How does a small protein hold on to a surface made mostly of aromatic rings and hydrocarbon? The site here, on a DUF2867 domain-containing protein from Desulfovibrionaceae, is largely helical and rich in tryptophan, phenylalanine, leucine and valine. A binder must cover these groups and still keep its own fold.

Target sequence: MSDSISVVQSIDSLKKLMKDADYMDSKSFTGDCTLIHFLDRMLRYEPVWLRWLYIVRSVLAKLMRLEHDEVGHAKAKVNKFDFTPGGKVDFFTSLDFKADEYWVGEAEDKHLSGYVGVVAEVRPSGRTEFHLFTIVHYRNWTGPVYFNLIRPFHHLIVYFMGKHAVAN

Starting binder, a 67-residue minibinder: SVRAEILDFLDQLIKMMLSAGMSKELALLIVKIFIRHLSKEAGFSEEETEELLEEGEEMVDEEYENQ

Here is the predicted structure of the unmutated complex.
């Protein structure tokens, strides 16, 4: 965990985002694919259990009379994501991309600014370690309340996304 | 472990569902749906899945009594 965060922190542009972060994590996955293939698989991961999660959250938001964000539920089907800075990557806007090294995208709502990305670390074995990281900046007092509610869901989602991305 | 992360997810989900006023029976049904799908995704054996189902049921019962 700290070793994974250290790898992410070694990249200057990501270090800047991490410096002012209210929350960050990184999970690592060993794979035999390229960064682009990892990203494509990760971003297209839409399992049935996650669809059920969005349905349940929509119901709970209605029951508690909370506003809910439907943007995170619908993913546009595209032939190819644009990872260049300013490009659209699902509901993320690409912030920075260095071929075969890393990518980071930004998504923002009224509670927080979220940064999700991947660092590809080529190991001495010749295999690649993918560091799937999340950086969060709270926009106001509702940020920590909202993020603490979703934290266990976030961890599980990221685990299965990375596992899917490195699977054959 | 992924089993521990599934349990943390279920714990938070159960708390939110019951706090919002969802019935114990509906909450249990939803928990079982998640356990079956997540167990399949995680590659759990049939025995591991049954253990999670039993634990999930206990978690719903315990949280219901705490509301």
């Amino acid at each position: 965990m700290s070793d994974s965060i250290s790898v992410v922190q070694s990249i200057d542009s990501l270090k800047k985002l991490m410096k002012d972060a209210d929350y960050m994590d990184s999970k690592s996955f060993t794979g035999d694919c390229t960064l682009i293939h990892f990203l494509d698989r990760m971003l297209r991961y839409e399992p049935v259990w996650l669809r059920w999660l969005y349905i349940v959250r929509s119901v709970l938001a209605k029951l508690m009379r909370l506003e809910h964000d439907e943007v995170g539920h619908a993913k546009a089907k595209v032939n190819k994501f644009d990872f260049t800075p300013g490009g659209k990557v699902d509901f993320f806007t690409s912030l920075d991309f260095k071929a075969d090294e890393y990518w980071v995208g930004e998504a923002e709502d009224k509670h927080l600014s979220g940064y999700v990305g991947v660092v590809a670390e080529v190991r001495p074995s010749g295999r690649t370690e993918f560091h799937l990281f999340t950086i969060v900046h709270y926009r106001n007092w509702t940020g920590p309340v909202y993020f603490n509610l979703i934290r266990p869901f976030h961890h599980l989602i990221v685990y299965f996304m990375g596992k899917h991305a490195v699977a054959n | 472990s992924v089993r521990a992360e599934i349990l943390d997810f279920l714990d938070q989900l159960i708390k939110m569902m019951l706090s919002a006023g969802m019935s114990k029976e509906l909450a249990l049904l939803i928990v079982k749906i998640f356990i079956r799908h997540l167990s399949k995704e995680a590659g759990f054996s049939e025995e591991e899945t049954e253990e999670l189902l039993e634990e999930g049921e206990e978690m719903v019962d315990e949280e219901y009594e705490n509301q």

Every structure and outcome here is computed, so all statements about binding are predictions rather than measurements.

The binder meets the target with its first two helices. Helix 1 runs from the target's Y159 past F153 to M64, while helix 2 faces the target's W49, W52 and F160. Each mutant makes one swap in the binder and is compared with the parent sequence, the best design up to that point.

What happens when L38, on helix 2, becomes alanine?

Result: L38A is a far poorer predicted binder. The leucine lies against the target's W49, L156 and F160, whereas the mutant cannot be placed reliably on the target. A methyl group probably leaves a hollow where the leucine joins these hydrophobic side chains.

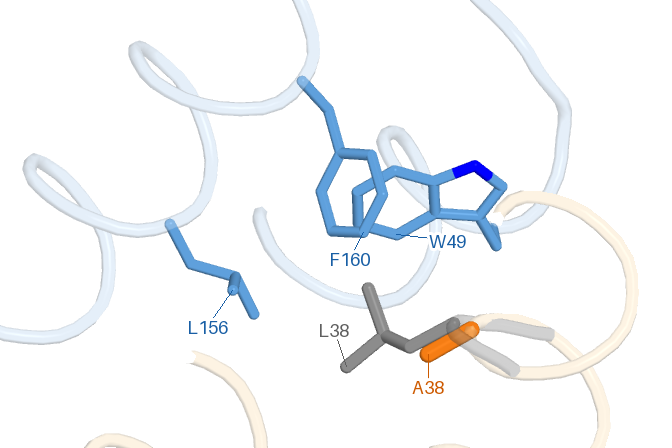
L38A with the target's W49, L156 and F160, showing the old side chain in gray, the new one in orange and target residues in blue. Here and below, any dashes link polar atoms that lie close in one sampled model; the description keeps to bonds found in a majority of the models.

How does the isomer isoleucine do in place of L13, on helix 1?

Result: L13I makes a much poorer predicted binder. L13 touches the target's F153, and with isoleucine the complex has no dependable arrangement. Size is unchanged, so shape is the likely cause: isoleucine branches next to the backbone, where it can crowd a helix.

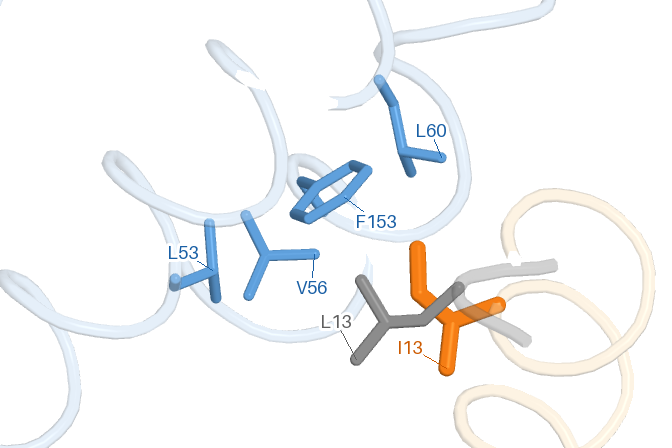
L13I with the target's L53, V56, L60 and F153.

What about valine for F34, in the middle of helix 2?

Result: F34V is a far poorer predicted binder. The ring nestles among the target's W49, W52, L53 and V56, but the mutant's position is uncertain. Valine is hydrophobic too, yet presumably cannot reproduce the ring's fit.

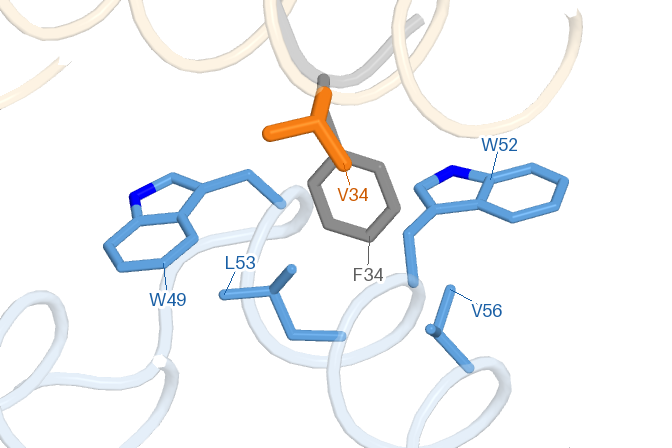
F34V with the target's W49, W52, L53 and V56.

And leucine at the same position?

Result: F34L is also a poorer predicted binder, though the drop is smaller than with valine. Again no trustworthy complex emerges. Leucine may fill more of the space between the target's tryptophans, L53 and V56, while still lacking a flat aromatic face.

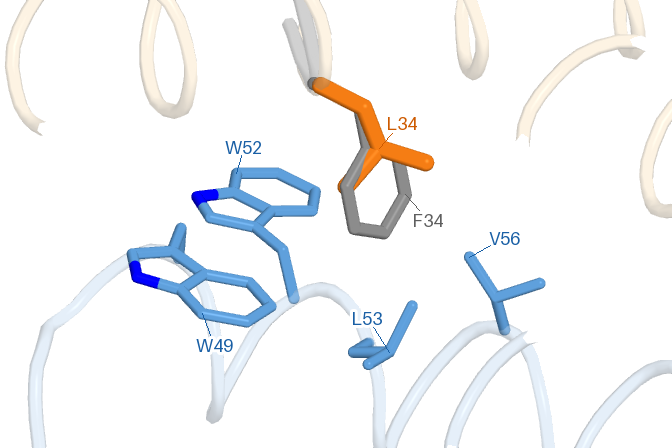
F34L with the target's W49, W52, L53 and V56.

What does reversing the charge of E46, on helix 3, do?

Result: E46K is a better predicted binder and becomes the parent sequence. Neither glutamate nor lysine touches the target consistently, so contacts do not explain the gain. One possibility is that lysine eases repulsion in this glutamate-rich stretch of the binder.

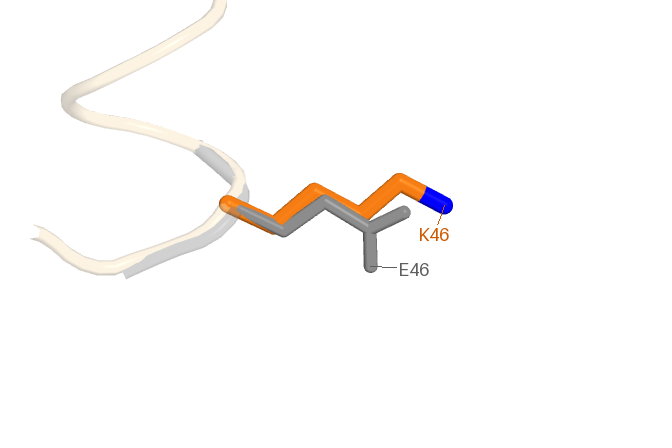
E46K, with no target residue near enough to be drawn.

What follows from shortening L29, on helix 2, to alanine?

Result: L29A gives a poorer predicted binder. Neither side chain has a lasting contact with the target, but the binder's Q12 loses its hydrogen bond to the target's L149 backbone and its contact with P152. The effect looks indirect, perhaps through a change in how the binder's helices sit.

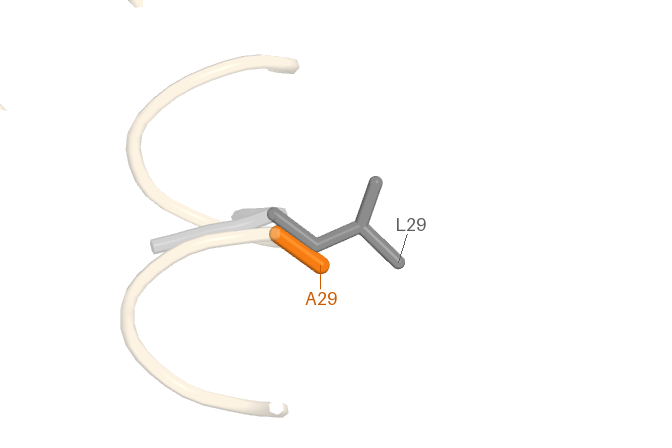
L29A, with no target residue close enough to appear.

How does glycine compare with A20, at the end of helix 1?

Result: A20G is a much poorer predicted binder. Alanine meets the target's L63 and M64, while glycine only grazes L63. Elsewhere, the binder's A42 gains a backbone hydrogen bond to the target's K163, and its I6 loses the target's L156. The methyl group probably both covers hydrophobic surface and steadies the helix.

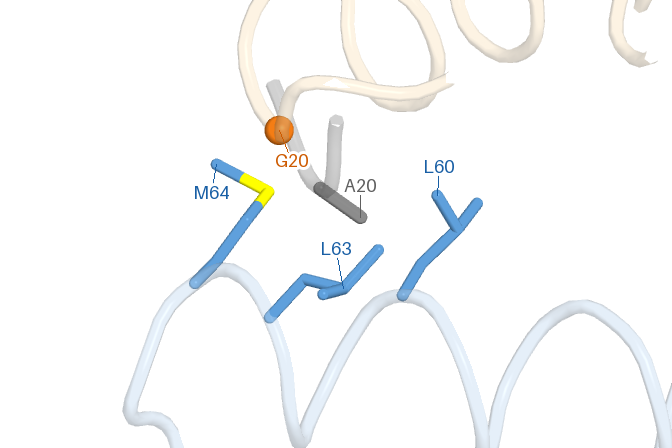
A20G with the target's L60, L63 and M64.

What if A42, at the end of helix 2, is asparagine?

Result: With A42N, the design is a far poorer predicted binder. Alanine rests against the target's F160, and the mutant finds no convincing placement. A larger, polar amide may fit badly beside a ring that offers it no good hydrogen-bond partner.

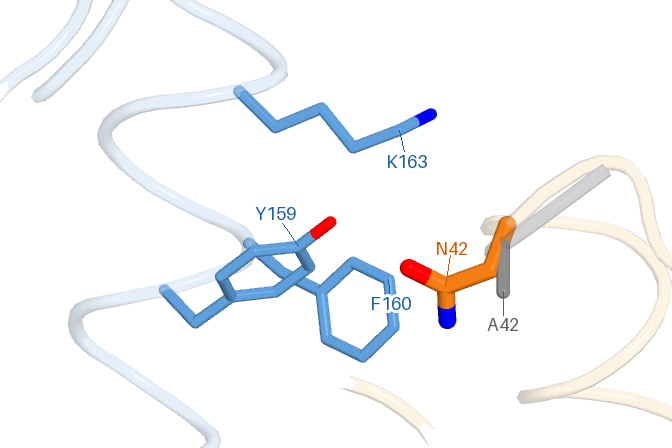
A42N laid onto the parent's pose, with the target's Y159, F160 and K163.

How does leucine fare in place of H37, on helix 2?

Result: H37L is a better predicted binder, and it joins E46K in the parent sequence. Histidine touches the target's V48 and W49; leucine keeps these and also reaches W52. A nonpolar side chain of this shape plausibly suits the tryptophans better than a polar imidazole does.

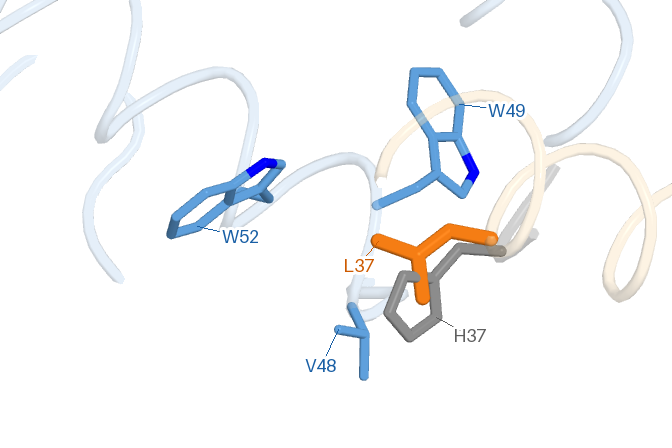
H37L with the target's V48, W49 and W52.

What happens when that new L37 becomes isoleucine?

Result: L37I is a poorer predicted binder. Isoleucine retains the target's W49 and W52 but loses V48. The binder's V2, A20 and E41 also part from the target's F160, L63 and W49, respectively, while its M17 and M22 pick up the target's V56 and L63. Moving the branch seems to shift the whole interface, so hydrophobicity alone is not enough here.

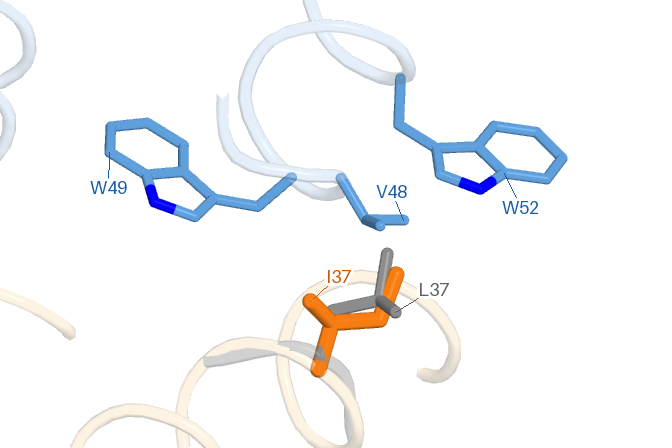
L37I with the target's V48, W49 and W52.

What does lysine do in place of E41, on helix 2?

Result: E41K yields a far poorer predicted binder. Glutamate hydrogen-bonds to the target's Y45 and lies along Y45, W49 and F160; with lysine, the binding geometry is unresolved. Lysine cannot accept a hydrogen bond from the tyrosine hydroxyl, which may account for the loss.

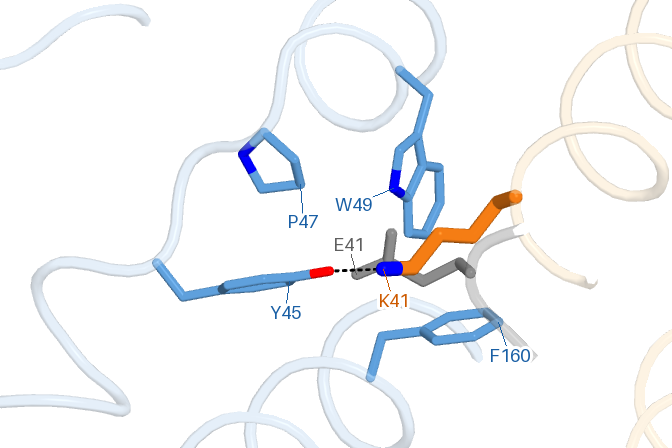
E41K with the target's Y45, P47, W49 and F160.

How does phenylalanine compare with V2, at the start of helix 1?

Result: V2F is a poorer predicted binder. The ring keeps valine's contacts with the target's Y159 and F160 and adds K163. However, the binder's I6 loses the target's L156, and its Q12 no longer nestles against L149. The extra bulk may nudge helix 1 out of place.

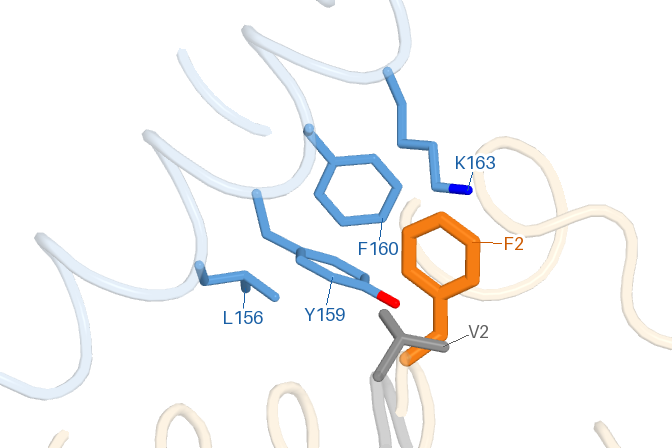
V2F with the target's L156, Y159, F160 and K163.

Returning to F34, what about arginine?

Result: F34R is a much poorer predicted binder. In the current parent, the ring contacts the target's W52, L53 and V56, whereas the mutant has no credible docked position. Arginine can stack on tryptophan, but here it would probably bury a charge among nonpolar groups.

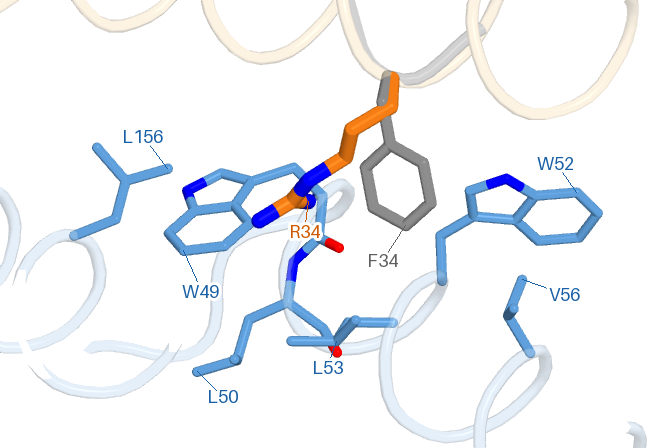
F34R laid onto the parent's pose, with target residues including W49, W52, L53 and V56.

And tryptophan at position 34?

Result: F34W, too, is a far poorer predicted binder. Phenylalanine's seat against the target's W52, L53 and V56 gives way to an uncertain complex. The indole may simply be too large. Taken together, the swaps here suggest a space closely matched to a phenyl ring.

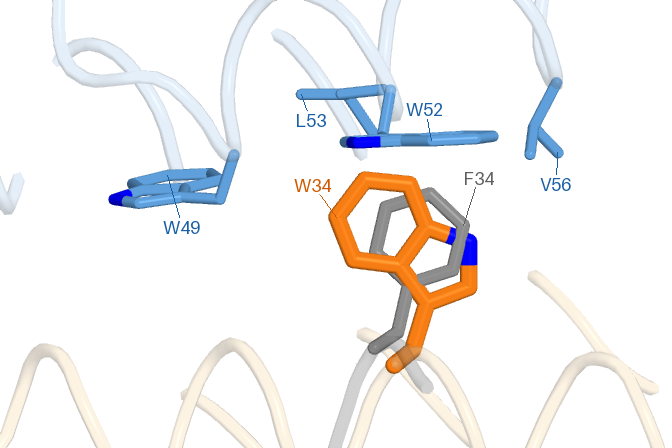
F34W with the target's W49, W52, L53 and V56.

How does methionine do in place of E41?

Result: E41M makes a much poorer predicted binder. No reliable arrangement replaces glutamate's contacts with the target's Y45, W49 and F160. Methionine could in principle lie along these rings, but like lysine it lacks the carboxylate, which points to the hydrogen bond with Y45 as the important feature.

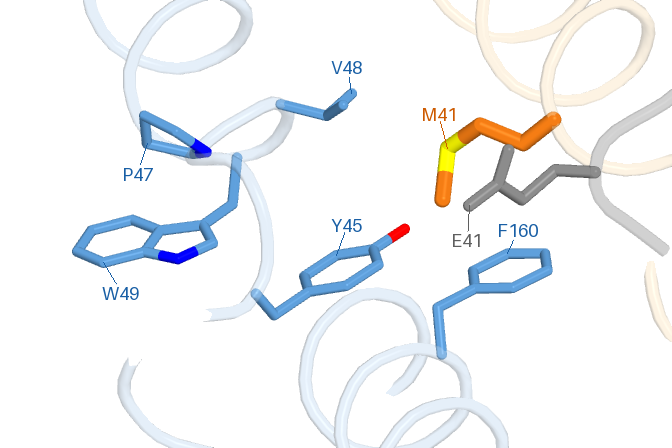
E41M with the target's Y45, P47, V48, W49 and F160.

What comes of exchanging I33, on helix 2, for leucine?

Result: I33L is a better predicted binder and is carried forward. Both residues touch the target's W52, so the contacts do not explain the difference. Leucine generally favors a helix more than isoleucine does, and it may also meet the indole more snugly.

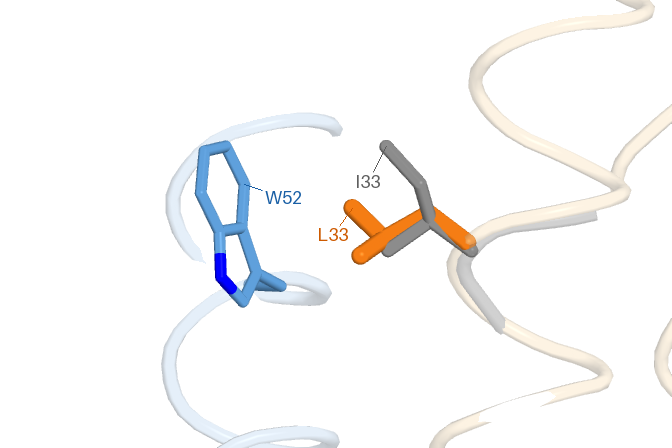
I33L with the target's W52.

The best design overall is I33L/H37L/E46K, a far better predicted binder than the starting sequence, with a confidently modelled interface.

Final sequence: SVRAEILDFLDQLIKMMLSAGMSKELALLIVKLFIRLLSKEAGFSKEETEELLEEGEEMVDEEYENQ

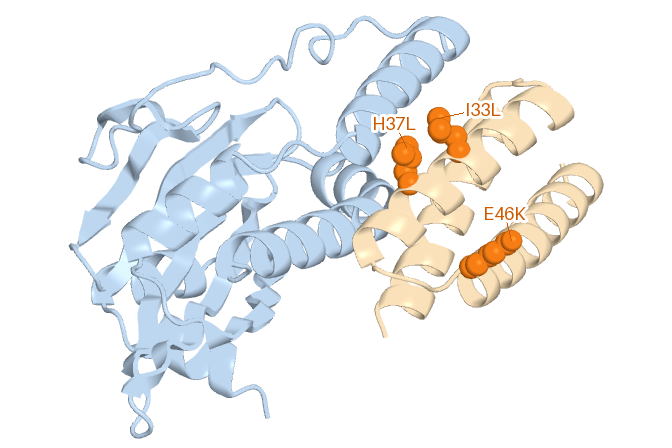
The final complex, with the target in pale blue, the binder in pale orange and the side chains that differ from the start as orange spheres.

So what does this target want from a binder? The predictions favor a closely fitted hydrophobic face on helix 2: phenylalanine at 34 among the target's W49, W52, L53 and V56, and leucines at 33, 37 and 38 around those tryptophans. They also favor glutamate at 41 for the target's Y45, and a small alanine at 42 beside its F160.

On helix 1, they favor valine at 2 by the target's Y159 and F160, leucine at 13 against F153, and alanine at 20 by L63 and M64. The binder's F9 and M16 add hydrophobic cover, its Q12 hydrogen-bonds to the target's L149 backbone, and its E5 forms a salt bridge with the target's K27, although none of these is tested by a swap. Away from the interface, lysine at 46 and leucine at 29 are preferred.

The predictions argue against trimming the side chains at 20, 34 or 38, adding bulk at 2, 34 or 42, putting a charge at 34, or removing the carboxylate at 41. They also distinguish between isomers, favoring leucine over isoleucine at 13, 33 and 37.